Q: The most distinctive feature of this site is a proline in a surface loop, flanked by threonine, isoleucine and glycine, with more loops and a short strand nearby. The target is an ANTAR domain-containing protein from Actinomycetes, and the binder is a nanobody. What do the sequences look like, and what holds the two together?

The target sequence: MTHVEPMDPHEAFAELGRIRLADVDIDALLEKIALLAKRTIPGASEVSVTLLHGNKPQTAAFTGELARALDEKQYERGYGPCLQAAESTSSLIVPDTGTEQRWPGWAATAAQAGAHSSLSVGLPVHEYVTGALNIYATTPDAFDDDAIAIAQTFAGFAAVGLANAHLYETQATLAGHMQKAMENRAVIEQAKGIIMGERRCTPEQAFAILSKMSQDSNRKVRDVASAMVENTRRPQP

The starting nanobody: QVQLVESGGGLVQAGGSLRLSCAASGFTFSDYDMAWYRQAPGKEREWVAAIFAVNDATKYADSVKGRFTISRDNAKNTVYLQMNSLKPEDTAVYYCYVYVNGQYWGQGTQVTVSA

Here is the predicted structure of the unmutated complex.
Amino acid sequence: MTHVEPMDPHEAFAELGRIRLADVDIDALLEKIALLAKRTIPGASEVSVTLLHGNKPQTAAFTGELARALDEKQYERGYGPCLQAAESTSSLIVPDTGTEQRWPGWAATAAQAGAHSSLSVGLPVHEYVTGALNIYATTPDAFDDDAIAIAQTFAGFAAVGLANAHLYETQATLAGHMQKAMENRAVIEQAKGIIMGERRCTPEQAFAILSKMSQDSNRKVRDVASAMVENTRRPQP
Amino acid sequence: QVQLVESGGGLVQAGGSLRLSCAASGFTFSDYDMAWYRQAPGKEREWVAAIFAVNDATKYADSVKGRFTISRDNAKNTVYLQMNSLKPEDTAVYYCYVYVNGQYWGQGTQVTVSA
């Protein structure tokens, strides 16, 4: 579980501005951006970053399972506010998922899962990378013009980081980052399955347990998940 | 274990006031957004107000703006709903709500506003 204190947006932007992009792991930068957006935008319960590479959307960073699952529902259906924001490089608010009619299948799923409003901001990236910053709230009507402005600034930092990674790496490197994200997601799903079997809990609760293990050990969620999967492969006495 | 316990409901005449309280436990209270919902007989549960962990920023449903005020006391792990200028249509069971690792609801407190 990502547990963080609220933060002034100017402090968050200053922190991002001090990052040496030549030295930064792009995955770590996107995770930091998602976390800082959650800390600075009122009502932001969970945040994610979607990237499109060759028309294949993937969640490259997320602060929690709600965001990851709702992103995946858009990918599964081929439409939604995240995908539309990414494709049109626009900012889109869903004020109330319970009454949203532009994306009714996704909206019904979101409302049932506890996401009652959302904000998706297209990344202003160069011709090679398309994506969106996605922000989910657990109450309706959470986001206004001030939230959009803050989110657009975070989207700008993400876009600069991605553009810089592209300039210093081959096209295969961006595909490699997306492949790594897919592999990390697979191992996280396997670890969630192990926890669900052991604890008899929901996938959301299983991810919360993984997140707490990550926080308590100061290790990335994927590393904790990988260790858990490896330990399960051992024969039991 | 997340627990939410509402109190302060009751019978009140139209134009009157009530203050609802919700005592919270089982999570780091100051880090989470809190909300009030209500459900009138025969109607779906509807959102009333929210107070966010970031800045203690508040949002209200249009039907209650200017009449209701949500607030929180992080030292007491308590969220409040001050309801003024009550109307018969405010009659409902009022629920405290938080999303931690899933959705959590209190047991509800009945508010009845007589004409």

A: Counting straight along each chain, that proline is the target's Pro42. Three residues of the nanobody's CDR2 lie against it: Phe52, Val54 and Ala57. Nearby, CDR2's Ala50 meets Thr139, Lys59 forms a salt bridge with Asp144, and framework Trp47 covers Pro140 and Asp141. From CDR3, Tyr97 touches Thr138, Tyr99 reaches Leu66 and Thr138, and Gln103 hydrogen-bonds to the backbone of Gln112. The structures are computed, and every verdict on binding is likewise a forecast drawn from a modelled interface, not a measurement.

Q: Start in CDR2, then. What does V54P do, right beside Pro42?

A: It is predicted to be very harmful, so valine stays. In the starting design, Val54 nestles against Thr40, Ile41 and Pro42 of the target. With proline, the model no longer settles on a reliable way of docking, so there are no new contacts to read. A likely reason is proline's rigid ring, which restricts the loop that carries it.

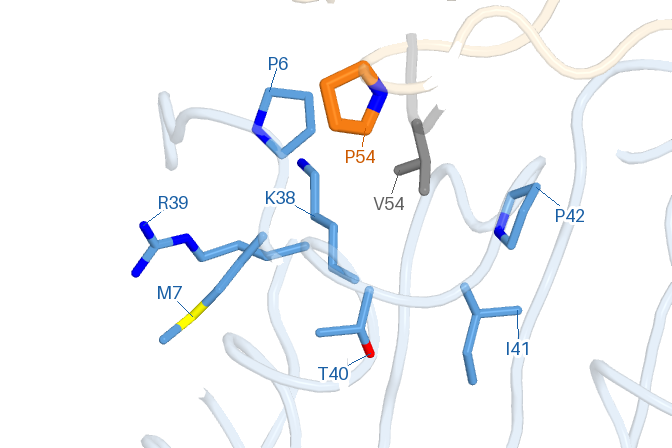
V54P beside target residues Arg39, Thr40, Ile41 and Pro42, with the old side chain gray, the new one orange and the target blue, the variant laid onto the earlier design's pose. Throughout, dashed lines are the polar contacts of just the one model drawn; the discussion ignores those that don't recur across predictions.

Q: Now CDR3. Y97F removes only a hydroxyl group from a residue facing Thr138. What follows?

A: Binding is predicted to strengthen, and Phe97 enters the working design. The contacts don't make the gain obvious. Tyr97 lay against the target's Thr138, while Phe97 only grazes it. Phe52 picks up Thr139, but Lys59 gives up its salt bridge with Asp144. Perhaps the less polar ring is easier to bury, since no hydrogen bond from the tyrosine hydroxyl was seen.

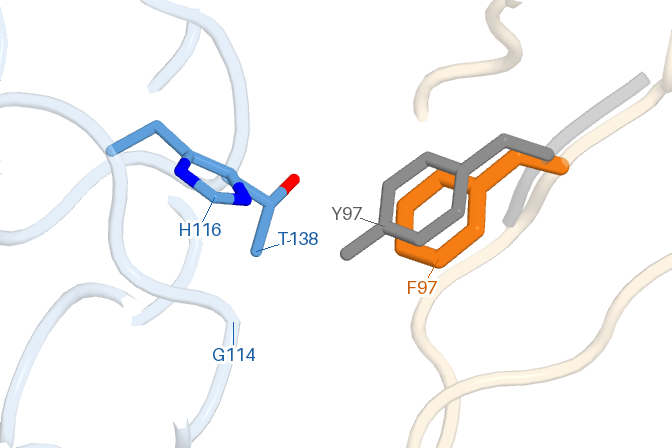
Y97F near target residues Gly114, His116 and Thr138.

Q: The next variant has three changes in CDR1: G26I, T28V and Y32R. How does it fare against the working design?

A: Badly: the trio is predicted to weaken binding by a wide margin, and none of it is kept. Before the changes, Gly26 had no steady contact with the target, Thr28 brushed His3 and Tyr32 brushed Thr2. Afterwards the docking is too uncertain to interpret. Such light contacts don't explain so large a loss, and the variant can't show which change is responsible.

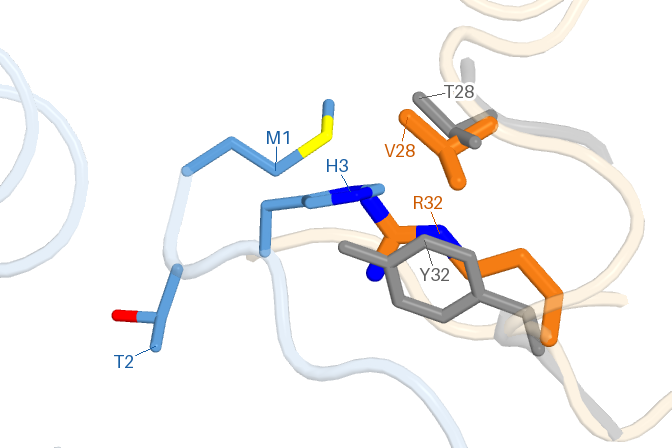
T28V and Y32R near target residues Met1, Thr2 and His3, the variant laid onto the earlier design's pose.

Q: Asp31 is also in CDR1, close to the target's N-terminal stretch. What if it becomes one carbon longer, as D31E?

A: This change is predicted to diminish binding greatly, so Asp31 remains. Asp31 hydrogen-bonds to the target's His3 and rests against it. For Glu31 the model offers no dependable placement. The negative charge is retained, so the added length is the likelier problem, at least with the neighbors present here.

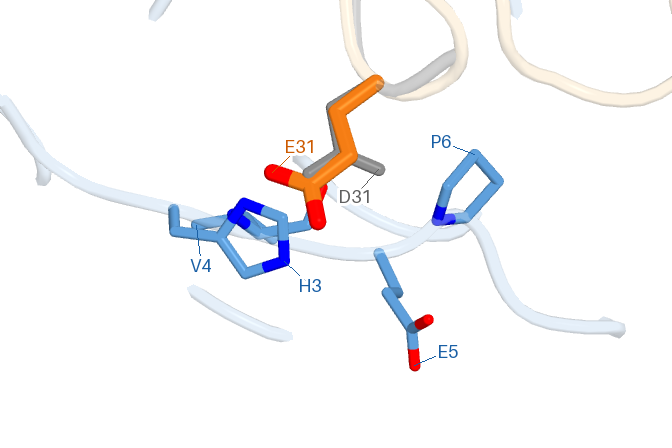
D31E near target residues His3, Val4, Glu5 and Pro6, the variant laid onto the earlier design's pose.

Q: And D31N, which keeps the size but drops the charge?

A: Also very harmful, by prediction, and not carried forward. The contact at stake is the same one with His3, and again the variant has no trustworthy docked arrangement. Because asparagine is nearly the same size as aspartate, the lost negative charge may be what matters.

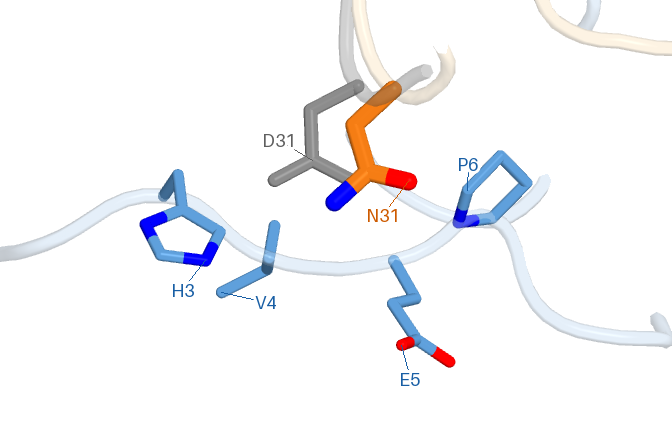
D31N near target residues His3, Val4, Glu5 and Pro6.

Q: Consider three changes spread over the three loops: G26Q in CDR1, V54I in CDR2 and Y99K in CDR3.

A: Together they are predicted to weaken binding severely, and the working design is unchanged. Gly26 made no steady contact, Val54 sat against Thr40, Ile41 and Pro42, and Tyr99 covered Leu66 and Thr138. None of these can be traced in the variant, whose pose is unreliable. Putting a charged lysine where an aromatic ring met the greasy Leu66 is a plausible cost, though the three changes can't be separated.

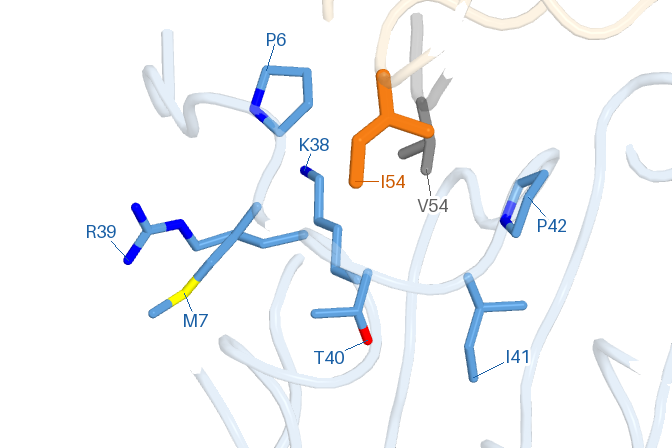
V54I near target residues Arg39, Thr40, Ile41 and Pro42, the variant laid onto the earlier design's pose.

Q: What about D31Y together with Y99D and V100T, the last two side by side in CDR3?

A: A large loss is predicted, and all three changes are dropped. The working design has Asp31 bonded to His3, Tyr99 against Leu66 and Thr138, and Val100 just reaching Met1. The model can't place the variant with confidence. Aspartate is small and charged, a poor substitute for an aromatic ring over Leu66, but the blame may be shared.

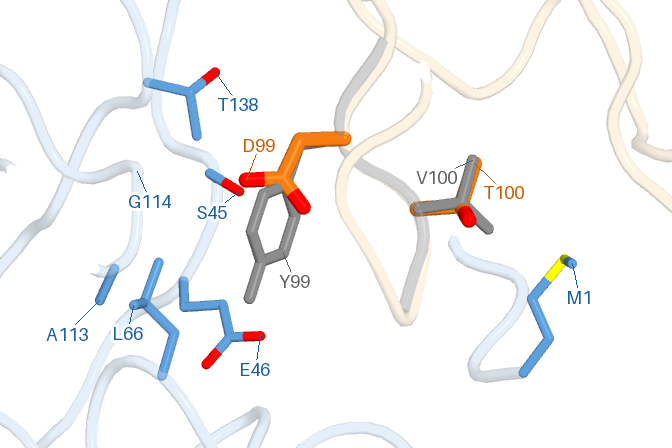
Y99D and V100T near target residues Met1, Glu46, Leu66 and Thr138, the variant laid onto the earlier design's pose.

Q: Take Tyr32 in CDR1 by itself. What does Y32N do?

A: On its own it is predicted to be strongly harmful, so Tyr32 stays for now. That is hard to read from the contacts: Tyr32 only skims the target's Thr2, and the variant gives no firm pose for comparison. The loss of a large aromatic side chain may disturb CDR1 itself, but that is a guess.

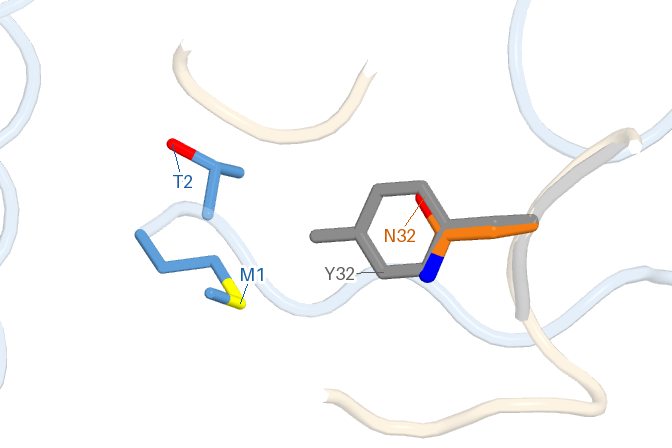
Y32N near target residues Met1 and Thr2, the variant laid onto the earlier design's pose.

Q: Now D31E and Y32N come together, joined by A35S, also in CDR1.

A: This combination is predicted to boost binding, and all three changes join Phe97 in the working design. Glu31 leaves His3 and lies against Val4 and Glu5, despite the like charge of Glu5. Asn32 makes no steady contact, and Ser35 just touches Thr139. Elsewhere, Tyr37 now hydrogen-bonds to the backbone of Thr138, and Tyr99 gains a hydrogen bond to Glu46, while Gln103 loses its contacts with Gln112 and Gly114. The gains around Tyr37 and Tyr99 may outweigh that loss. D31E and Y32N each failed alone, so their value depends on context; A35S has not been tried alone, so it can't be given the credit.

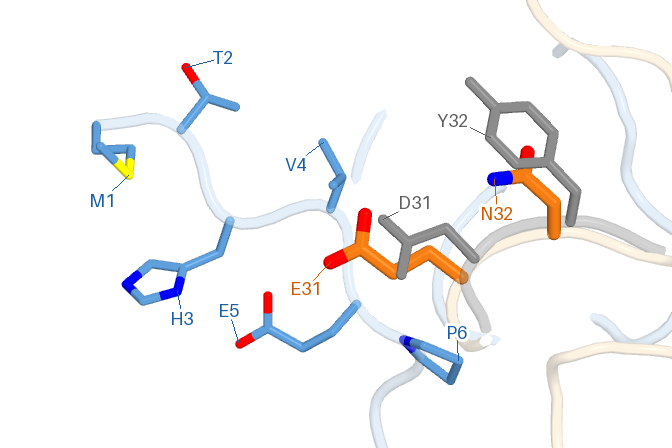
D31E and Y32N near target residues Thr2, His3, Val4 and Glu5.

Q: From that new working design, what do E31Q, V54I and Y99F do as a set?

A: They are predicted to be very harmful, and none is adopted. Glu31 had Val4 and Glu5, Val54 had the Pro42 loop, and Tyr99 had its hydrogen bond to Glu46 along with Leu66 and Thr138. The variant's docking is left unresolved. Phenylalanine can't make the bond to Glu46, which may contribute, but the set doesn't isolate it.

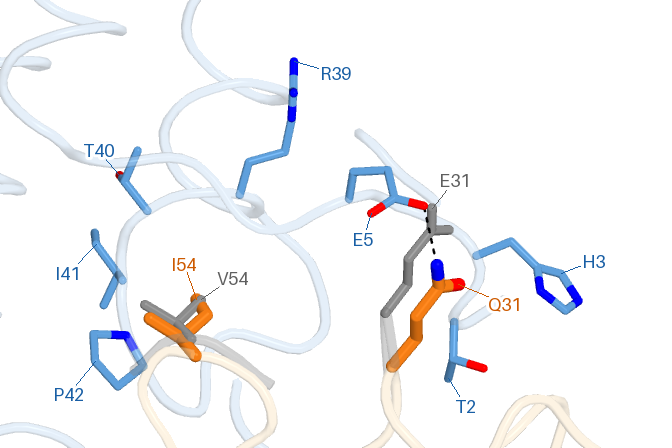
V54I and E31Q near target residues Glu5, Thr40, Ile41 and Pro42.

Q: Another set: S30L in CDR1, K59R in CDR2 and F97S in CDR3.

A: Binding is predicted to weaken greatly, and the working design stands. Here a pose can be read, and it has shifted. Arg59 gains a salt bridge with Asp144 and hydrogen-bonds to the backbone of Ala142, where Lys59 had bonded to the backbone of Asp141. Leu30 loses Ser30's faint touch on Pro6, and Ser97 no longer meets Thr138. Tyr99 loses Glu46, and Gln103 loses its hydrogen bond to the backbone of Ala113. The new salt bridge apparently doesn't make up for these losses; a small polar serine in place of an aromatic ring may be part of the reason.

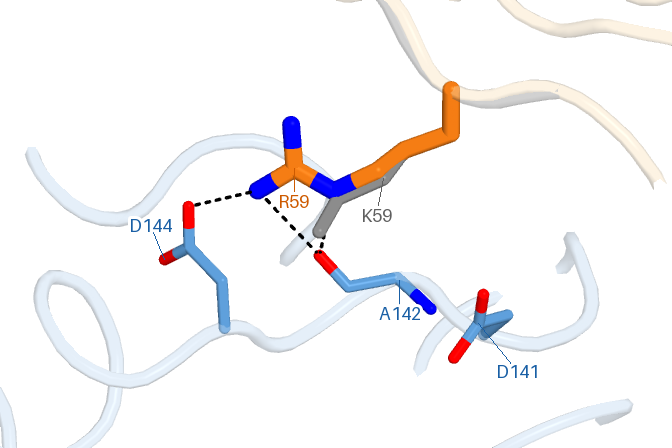
K59R near target residues Asp141, Ala142 and Asp144, the old binder laid onto the new pose.

Q: Ala50 is a small CDR2 residue facing Thr139. What does A50K do?

A: It is predicted to be highly harmful, and alanine is retained. Ala50 sits snugly against the target's Thr139, whereas the lysine variant can't be docked convincingly. A long, charged side chain probably doesn't fit where a methyl group did.

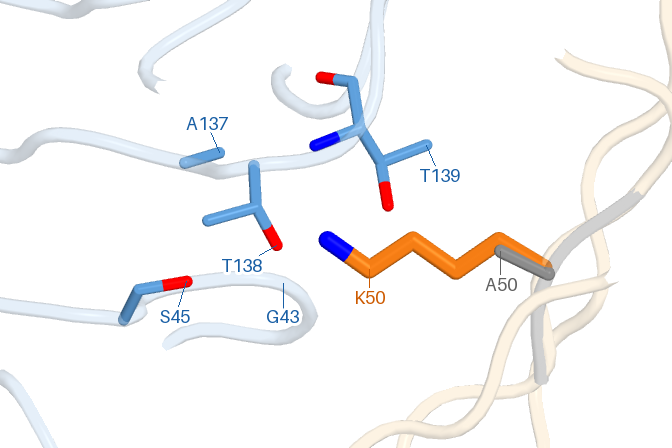
A50K near target residues Gly43, Thr138 and Thr139, the variant laid onto the earlier design's pose.

Q: Back to the Pro42 loop with a larger, aromatic side chain: V54Y?

A: Much weaker binding is predicted, so Val54 stays. It still touches Thr40, Ile41 and Pro42 in the working design, and no credible arrangement replaces that. Tyrosine's bulk is the likely difficulty at a spot that holds a compact side chain.

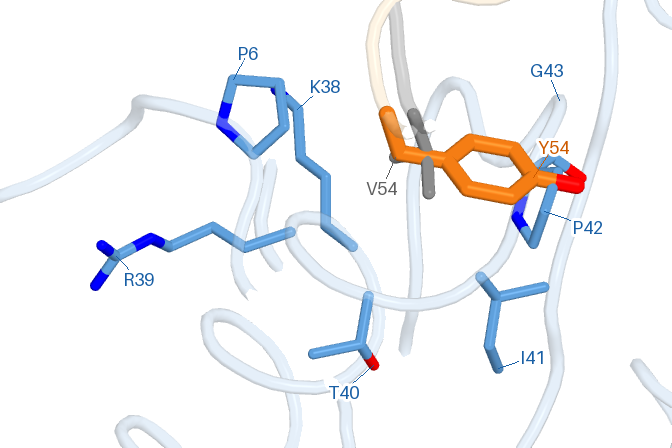
V54Y near target residues Arg39, Thr40, Ile41 and Pro42, the variant laid onto the earlier design's pose.

Q: And its neighbor, F52L, which stays hydrophobic but loses the ring?

A: The change is predicted to diminish binding sharply, and Phe52 is kept. That ring spans Pro42, Gly43, Thr139 and Ala142 of the target; the leucine variant yields no clear pose. Leucine is smaller and not aromatic, so it probably can't cover the same surface.

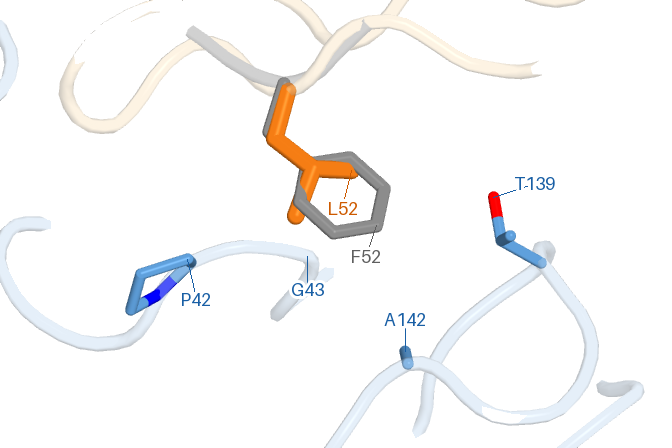
F52L near target residues Pro42, Gly43, Thr139 and Ala142, the variant laid onto the earlier design's pose.

Q: What of V54S with Y99L and Q103V, the latter two in CDR3?

A: As a group they are predicted to be severely harmful, and all are rejected. At stake are Val54's contacts at Pro42, Tyr99's with Glu46, Leu66 and Thr138, and Gln103's hydrogen bond to the backbone of Ala113. The variant has no settled pose. Neither leucine nor valine has a polar side chain to make the lost hydrogen bonds, a plausible reason that can't be pinned to one change.

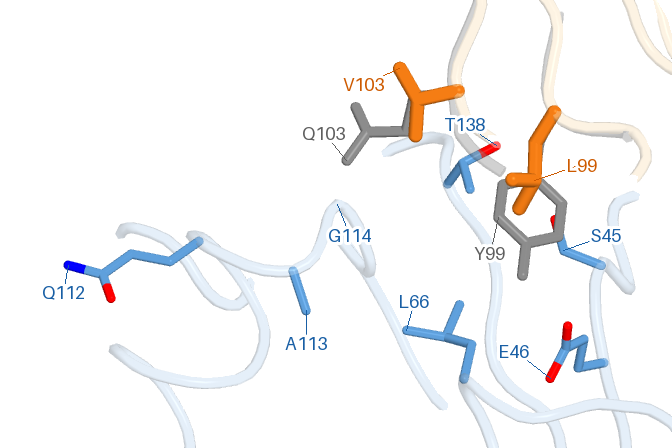
Y99L and Q103V near target residues Glu46, Leu66, Ala113 and Thr138, the variant laid onto the earlier design's pose.

Q: Which design comes out best, then?

A: The working design as it now stands, with Y97F, D31E, Y32N and A35S. It is predicted to bind far more strongly than the start, though its modelled interface earns only moderate confidence.

The best design: QVQLVESGGGLVQAGGSLRLSCAASGFTFSENDMSWYRQAPGKEREWVAAIFAVNDATKYADSVKGRFTISRDNAKNTVYLQMNSLKPEDTAVYYCFVYVNGQYWGQGTQVTVSA

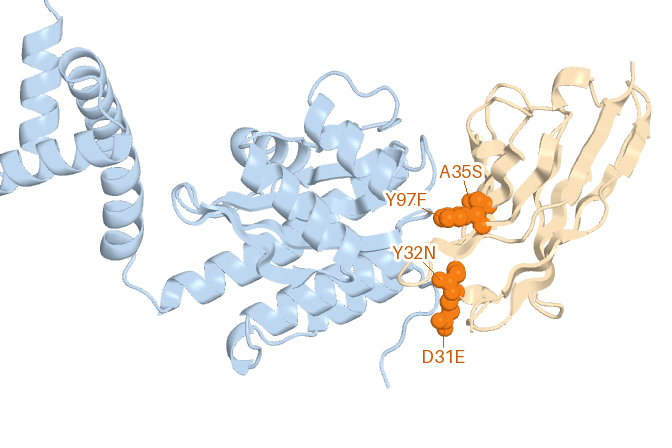
The whole final complex, target pale blue and nanobody pale orange, with the side chains that differ from the start as orange spheres.

Q: What does this target want from a binder?

A: The predictions favor a compact hydrophobic side chain at 54, against Thr40, Ile41 and Pro42. Valine serves there; proline and tyrosine each fail alone, while isoleucine and serine fail only in company, so they remain less certain. Position 52 favors a phenylalanine ring over leucine, and position 50 a small alanine over a long, charged lysine.

In CDR3, phenylalanine is preferred to tyrosine at 97. Tyrosine looks best at 99, where it can meet both greasy Leu66 and polar Glu46; lysine, aspartate, phenylalanine and leucine all appear in failed sets, never alone. Gln103 and Lys59 also seem worth keeping, with the same caution about valine and arginine.

CDR1 is best treated as a unit. Glu31, Asn32 and Ser35 are favored together, yet the first two are predicted to be harmful singly in the earlier background. What to avoid, on these predictions, is bulk or rigidity at 54, charge at 50, and judging a CDR1 change apart from its neighbors.